The surface this binder covers belongs to a bacterial protein of the DUF3842 family. It takes in a short helix, a loop, a strand and the start of a second helix, with small hydrophobic side chains lying beside polar and positively charged ones.

Our target is: METRKKQTICVVDGQGGGIGAVVIKKLKDRFGEDVEIIALGTNAIATAQMLKSRANKGASGTNAIIQTVKKADVIIGPVGIIIPHAMMGEVTGPMAEAISLSDARKVLLPLSQENIDIVGVAGLPLPMLVDELMASHLSFIETQ

Our starting binder, a 79-residue minibinder, is: MKIRLKNPPTREEAIEAIRRNLAEHGVPASDAEIERLADDIVILAGRPGALPDDEYVFEIGHDDDALWAVAVRAEEVDQ

Here is the predicted structure of the unmutated complex.
Amino acid sequence: METRKKQTICVVDGQGGGIGAVVIKKLKDRFGEDVEIIALGTNAIATAQMLKSRANKGASGTNAIIQTVKKADVIIGPVGIIIPHAMMGEVTGPMAEAISLSDARKVLLPLSQENIDIVGVAGLPLPMLVDELMASHLSFIETQ
Amino acid sequence: MKIRLKNPPTREEAIEAIRRNLAEHGVPASDAEIERLADDIVILAGRPGALPDDEYVFEIGHDDDALWAVAVRAEEVDQ
Repeated sequence: METRKKQTICVVDGQGGGIGAVVIKKLKDRFGEDVEIIALGTNAIATAQMLKSRANKGASGTNAIIQTVKKADVIIGPVGIIIPHAMMGEVTGPMAEAISLSDARKVLLPLSQENIDIVGVAGLPLPMLVDELMASHLSFIETQ
Repeated sequence: MKIRLKNPPTREEAIEAIRRNLAEHGVPASDAEIERLADDIVILAGRPGALPDDEYVFEIGHDDDALWAVAVRAEEVDQ
């Protein structure tokens, strides 16, 4: 049987898309074309930045995120994507709800959020968090 | 529903392309939704390196009475 299930990874980010762009670059380095990467920006500038890192598709805004995360196998992004009003208000309530309700595995980077402390988190710089993500949190993705 | 554009569109060109596509498929939408979508398309098409230089493809969805668009890289369109 030549057909194999290709997993869909949604990378969600806001603001300038910098976190998402780094994640996508590492995902492409690790998995190549064995996965489909969909860049989901809270705004179009973030989405464009992530597309520059070679995401396969990109979409922007609350409606696009709500509908696209329903199809995802994995959702990756900063922890703010599930927190209403995070990212200077760019994360809307319906957006955060849709991400949380998705059947996808959520893999969240614990970057600092105003007025939120996450116990047990060492406060590592983004490059180290992304290295840990690639090394330790994606073993469930099958690339057969 | 797909919109294909050979050049980065102006805002007015994006609005017209969206309106034509929706009319062809019988999909109602408010002017505000169409304009918001056009603004996003213009931003995506106008940023170097985000999409292929010679073809700009956007899949438009209409679910739960809301419009949204997905930009598609050219190598994905053939598959």

All the structures and outcomes here are predictions, and none has been checked by experiment.

At the outset, the binder's second helix and the following loop lie against target A44, I45, T47 and A48. Its third strand runs along target K57 to A59 and reaches N63, A64 and Q67. Each round is compared with the parent sequence, the best design so far, which changes only when a variant beats it.

We begin with R47E in the binder, and the predicted verdict on binding is an improvement. The arginine rests on target A48, but holds its positive charge near target K52. Glutamate keeps the A48 contact, lies against K52 and forms a salt bridge with it. Trading repulsion for attraction probably explains the gain, and E47 joins the parent sequence.

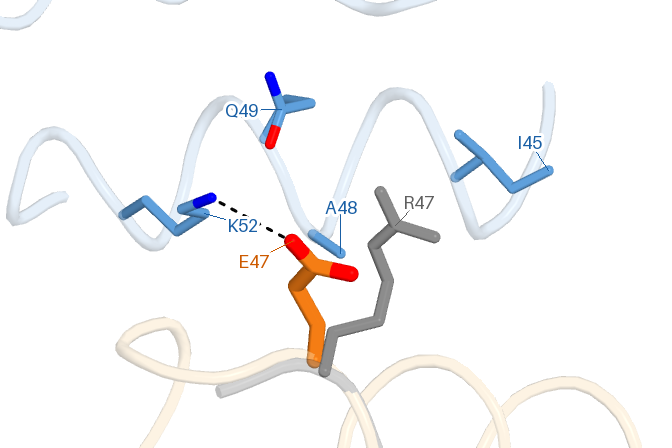
R47E is shown near target A48, Q49 and K52, with the old side chain gray, the new one orange and target residues blue. Dashes in these pictures mark polar contacts in a single prediction; the text follows the consensus of the predictions, so the two can differ.

In round two, the I43V/E47D/L51F/E76K variant's affinity is estimated to be far below the parent sequence's. Valine 43 still meets target A44 but no longer reaches I45. Aspartate 47 keeps the salt bridge but stops packing against K52. Binder F51 gains contact with target L51, while K76 gives up a hydrogen bond to target N56. Shorter side chains may loosen the fit, though no one replacement can be blamed.

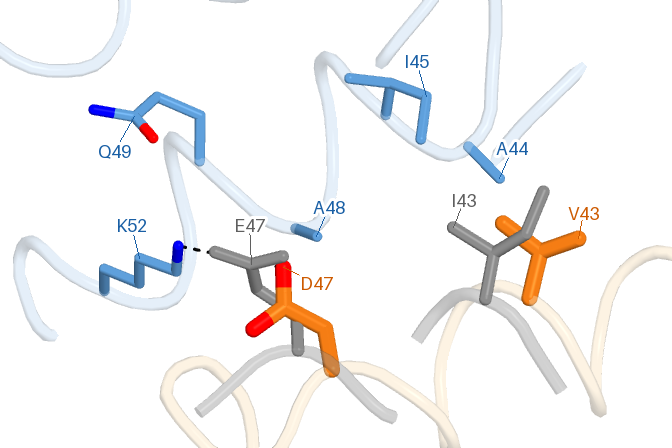
E47D and I43V are shown with target A44, I45, A48 and K52.

Round three examines I43T/L44A/E47R/V72I, and predicted binding is greatly diminished. The variant has no reliable placement on the target, so we can reason only from the old contacts. Binder I43 and L44 cover target A44, I45, T47 and A48, and threonine and alanine offer less hydrophobic surface. Arginine also restores the positive charge that faced K52, while V72I alters a contact with target K57.

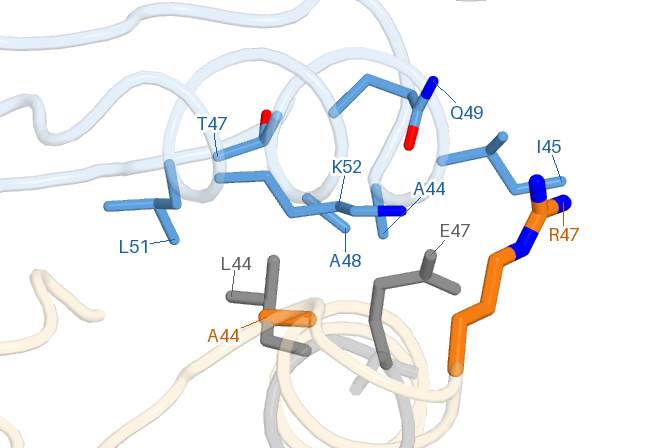
E47R and L44A are laid onto the parent sequence's pose, near target T47, A48 and K52.

According to the structural model, K2T/E16A greatly increases binding. These positions, in the binder's first strand and first helix, make no lasting target contact before or after, and binder D64 even loses its hydrogen bond to target Q67. The contacts don't explain this gain. Alanine favors helices, so a steadier fold is one possibility. Both replacements go forward.

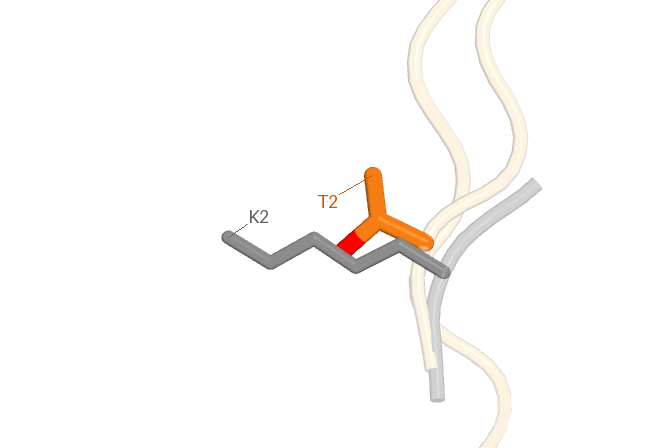
K2T is shown, with no target residue near enough to draw.

The model says R73K severely weakens the interface. In the loop after the binder's third strand, either residue hydrogen-bonds to the backbone of target L51 and N56. Lysine packs against L51 in place of target R54, and elsewhere binder E47 stops packing against K52, although the D64 bond to Q67 returns. Charge alone is evidently insufficient, and arginine's broad, flat tip may fit better, even near the positive R54.

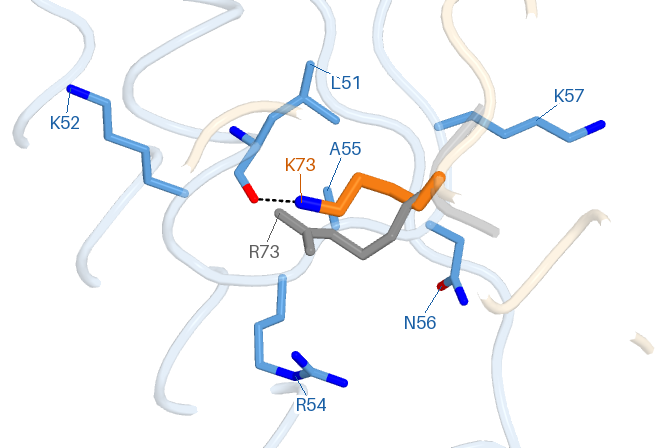
R73K is shown with target L51, R54 and N56.

In the P48Y/V70E variant, the predicted bond with the target is far weaker than in the parent sequence, and no convincing pose emerges. Binder P48 only grazes target K52, but may help shape its loop. Binder V70 rests against target K57. Glutamate might seem a natural partner for that lysine, yet it suits a strand less well than valine. Either replacement could be responsible.

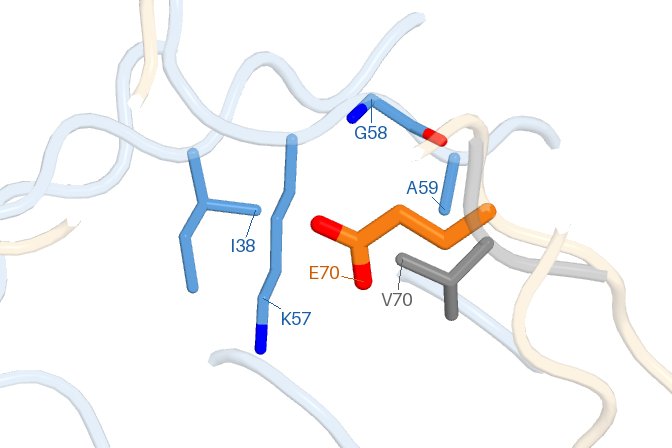
V70E is laid onto the parent sequence's pose, beside target K57, G58 and A59.

For V72L, the predicted verdict is much worse binding. Both side chains lie against target K57. Binder E76 gains a hydrogen bond to target N56, while E47 loses its packing on K52. These shifts hardly account for so large a drop. Valine's compact shape, branched next to the backbone, may hold this strand in place better than leucine does.

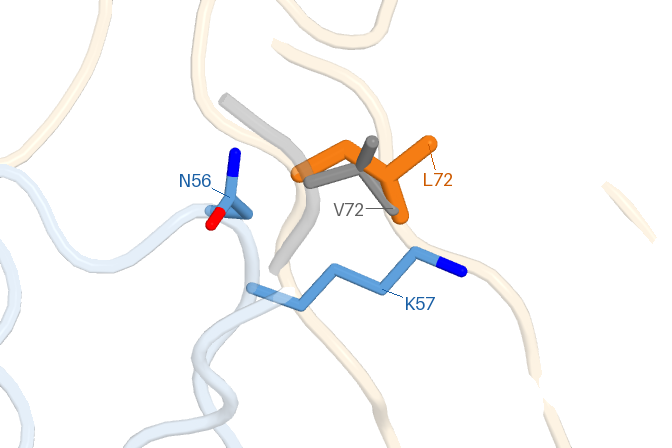
V72L is shown beside target N56 and K57.

The A50R/L51F variant's affinity is estimated to be far lower than the parent sequence's. Binder A50 sits on target A48. Arginine keeps that contact and reaches K52, bringing like charges together. Binder F51 again settles against target L51, and D64 gains a salt bridge to target K70, but binder L44 and E47 both come off A48, and E47 stops packing on K52. The bulkier pair seems to displace its neighbors.

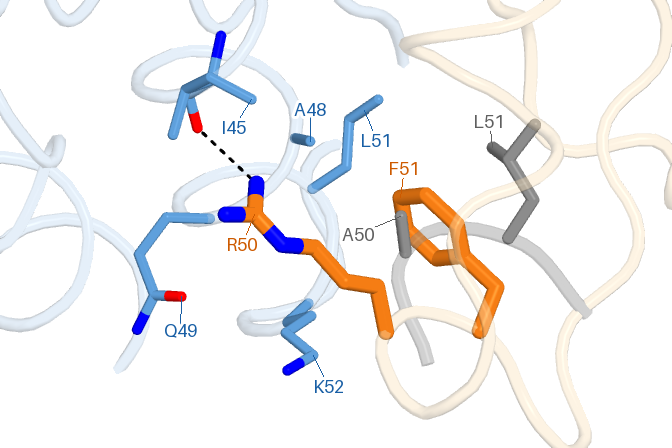
A50R and L51F are shown near target A48, L51 and K52, with the old binder laid onto the new pose.

Round nine examines I43V/L44E/A66T/R73N, and modelled binding falls sharply. With no trustworthy pose, the new contacts are unknown. Glutamate puts a charge where leucine covered target T47 and A48, and valine shortens the side chain that reached I45. Threonine adds bulk next to target N63, and asparagine lacks arginine's reach toward R54. Any of these could contribute.

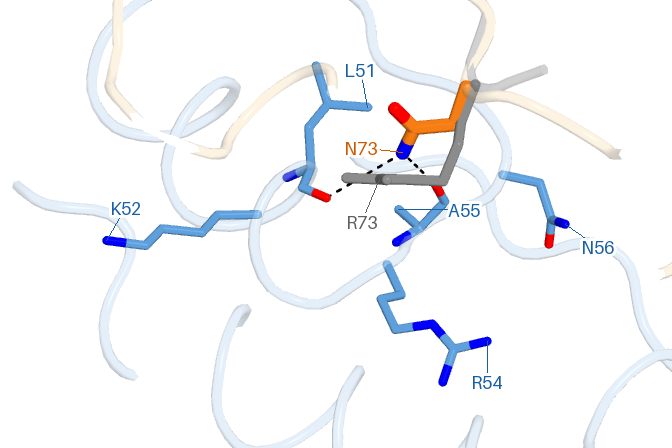
R73N is shown with target L51, R54 and N56.

According to the structural model, I43H/E47S/L67G/W68F greatly decreases binding, and the binder's position becomes uncertain. Histidine is more polar than the isoleucine on target A44 and I45, and serine cannot form the K52 salt bridge. Glycine may loosen the strand where binder L67's backbone bonds to target N63. Phenylalanine offers less surface than the tryptophan spanning target N63, A64 and Q67. We cannot separate these effects.

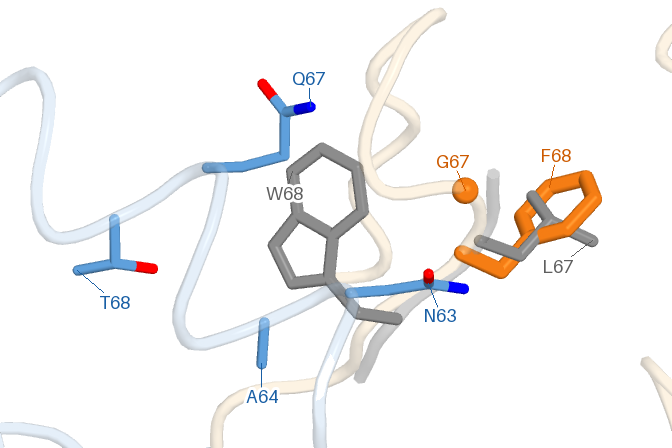
W68F and L67G are laid onto the parent sequence's pose, near target N63, A64 and Q67.

The model says P48V/A69M/A71F/E75I weakens the interface considerably. Yet binder V48 and F71 both gain contact with target L51, and the backbone bond from position 71 to target G58 survives. M69 only skims the target, I75 removes a like charge near target E33, and binder D64 engages Q67 and K70. Against this, E47 loses its packing on K52. The contacts leave the drop largely unexplained, though the added bulk may strain the binder.

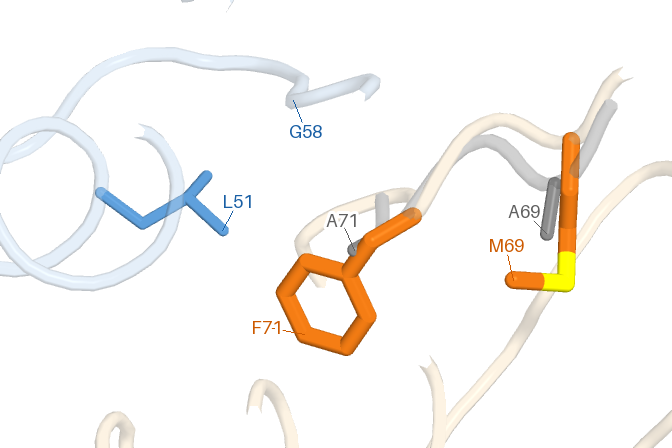
A71F and A69M are shown with target L51 and G58.

In the A50D/R73S variant, the bond with the target is predicted to be much weaker, with no dependable pose. Aspartate places a charge where alanine met the methyl group of target A48. Serine is probably too short to reproduce arginine's contacts with target L51 and R54. Both are plausible costs.

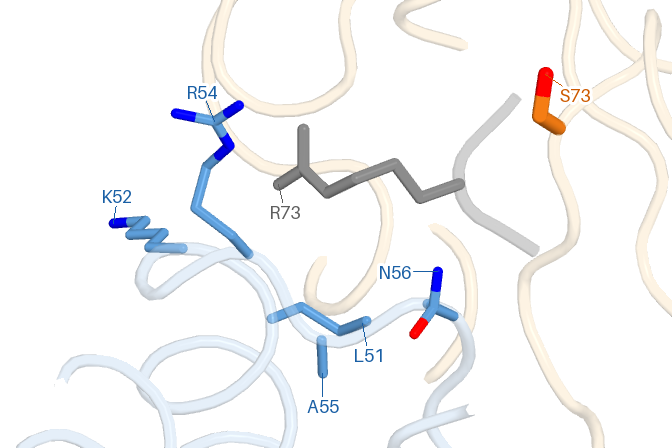
R73S is shown with target L51, R54 and N56.

For G49S, the predicted verdict is far poorer binding. The glycine brushes target L51 and K52, and serine brushes only K52, a tiny difference for such an effect. Glycine allows backbone angles that other residues resist, so the loop carrying binder E47 and A50 may need it in order to turn.

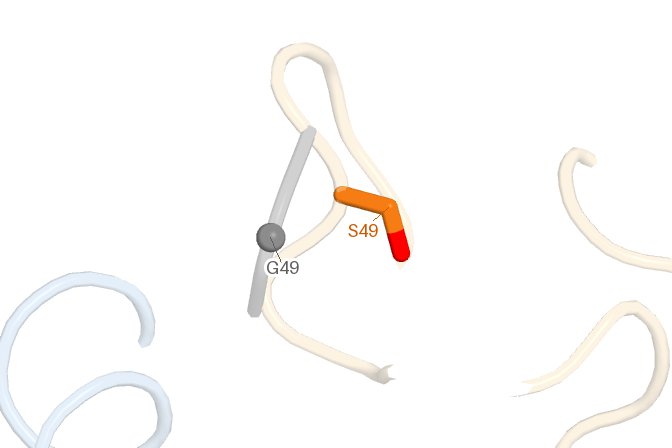
G49S is shown with the old binder laid onto the new pose, and no target residue is near enough to draw.

The D40E variant's affinity is estimated to be lower than the parent sequence's, though the drop is more moderate. From the binder's second helix, aspartate fits against target A44, whereas glutamate makes only glancing contact with A44 and S60. The charge is unchanged, so the extra length probably spoils the fit.

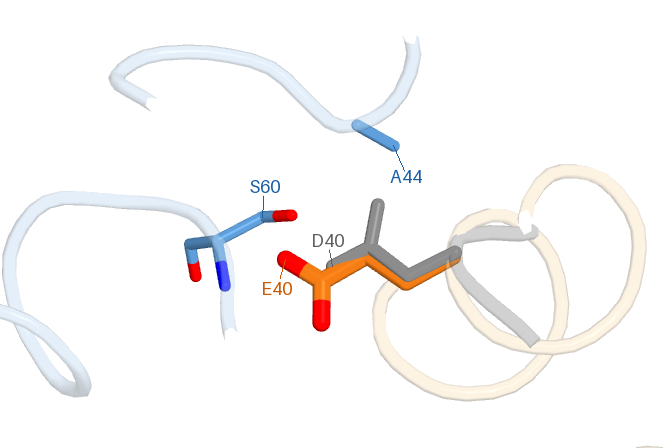
D40E is shown with target A44 and S60.

Round fifteen examines D40M/L67N, and predicted binding is greatly reduced, leaving the pose unresolved. Methionine again lengthens the side chain facing target A44, and also removes its charge. Binder L67 bonds to target N63 through its backbone, which asparagine could do too, but asparagine is less comfortable in a strand and may disturb that geometry.

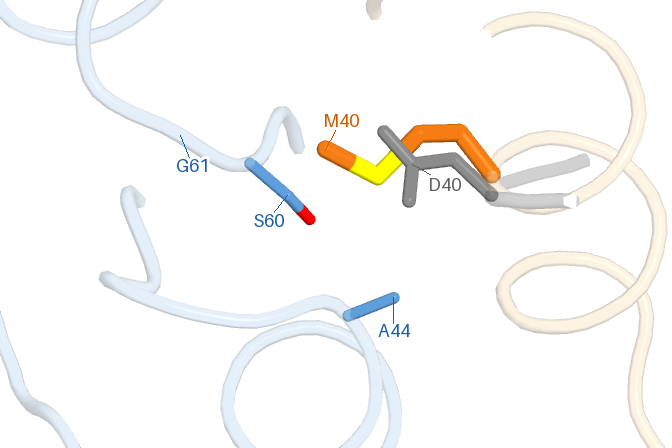
D40M is laid onto the parent sequence's pose, near target A44, S60 and G61.

According to the structural model, V27I/R36E/L44V/A69L increases binding. Binder position 27 stays clear of the target, and E36 loses arginine's faint contact with target N63. Valine 44 swaps leucine's packing on target T47 and A48 for light touches on A44, A48 and L51. Leucine 69 skims target G58 to S60, as alanine did. The contacts offer no clear reason for the gain, which may come from packing within the binder. All four replacements are kept.

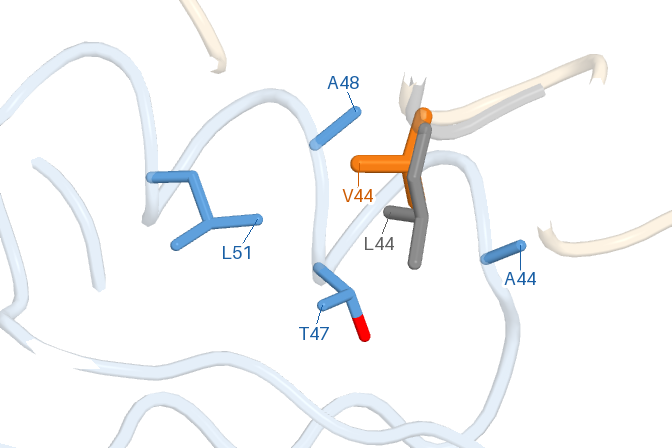
L44V is shown with target A44, T47, A48 and L51.

That gives us the best design overall, K2T/E16A/V27I/R36E/L44V/R47E/A69L, with a confidently modelled interface and much better predicted binding than at the start.

Its sequence is: MTIRLKNPPTREEAIAAIRRNLAEHGIPASDAEIEELADDIVIVAGEPGALPDDEYVFEIGHDDDALWLVAVRAEEVDQ

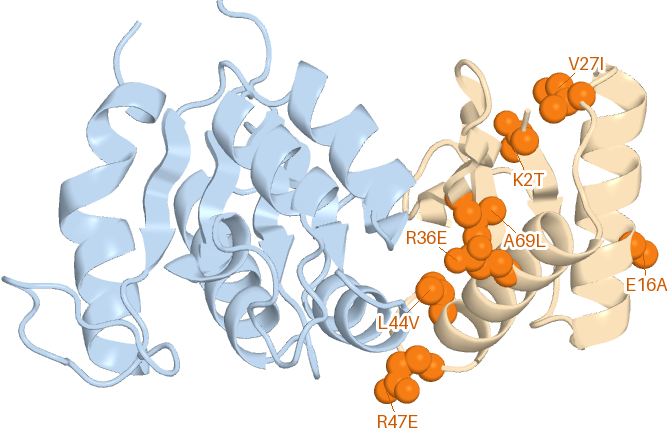
The whole final complex is shown with the target pale blue, the binder pale orange and the side chains that differ from the start as orange spheres.

So what does this target want? Along its short helix, the predictions favor a close fit: binder D40 on target A44, hydrophobic I43 over A44 and I45, and a small A50 on A48. Binder position 44 accommodates leucine or valine. They favor glutamate at binder 47, which packs against target K52, forms a salt bridge with it and, in the best design, hydrogen-bonds to Q49.

Along the target's strand and adjoining loop, they favor backbone hydrogen bonds from binder A71 to G58 and from R73 to N56, with valines at binder 70 and 72 and arginine itself at 73. At the second target helix, binder A66, the L67 backbone and the broad W68 ring cover N63, A64 and Q67, though none is tested alone.

The predictions argue against positive charge facing target K52, a longer side chain at binder 40, and replacing G49, V72 or R73 even with something similar. Extra contact with target L51 or Q67 is no guarantee of stronger predicted binding, and positions away from the interface deserve attention too.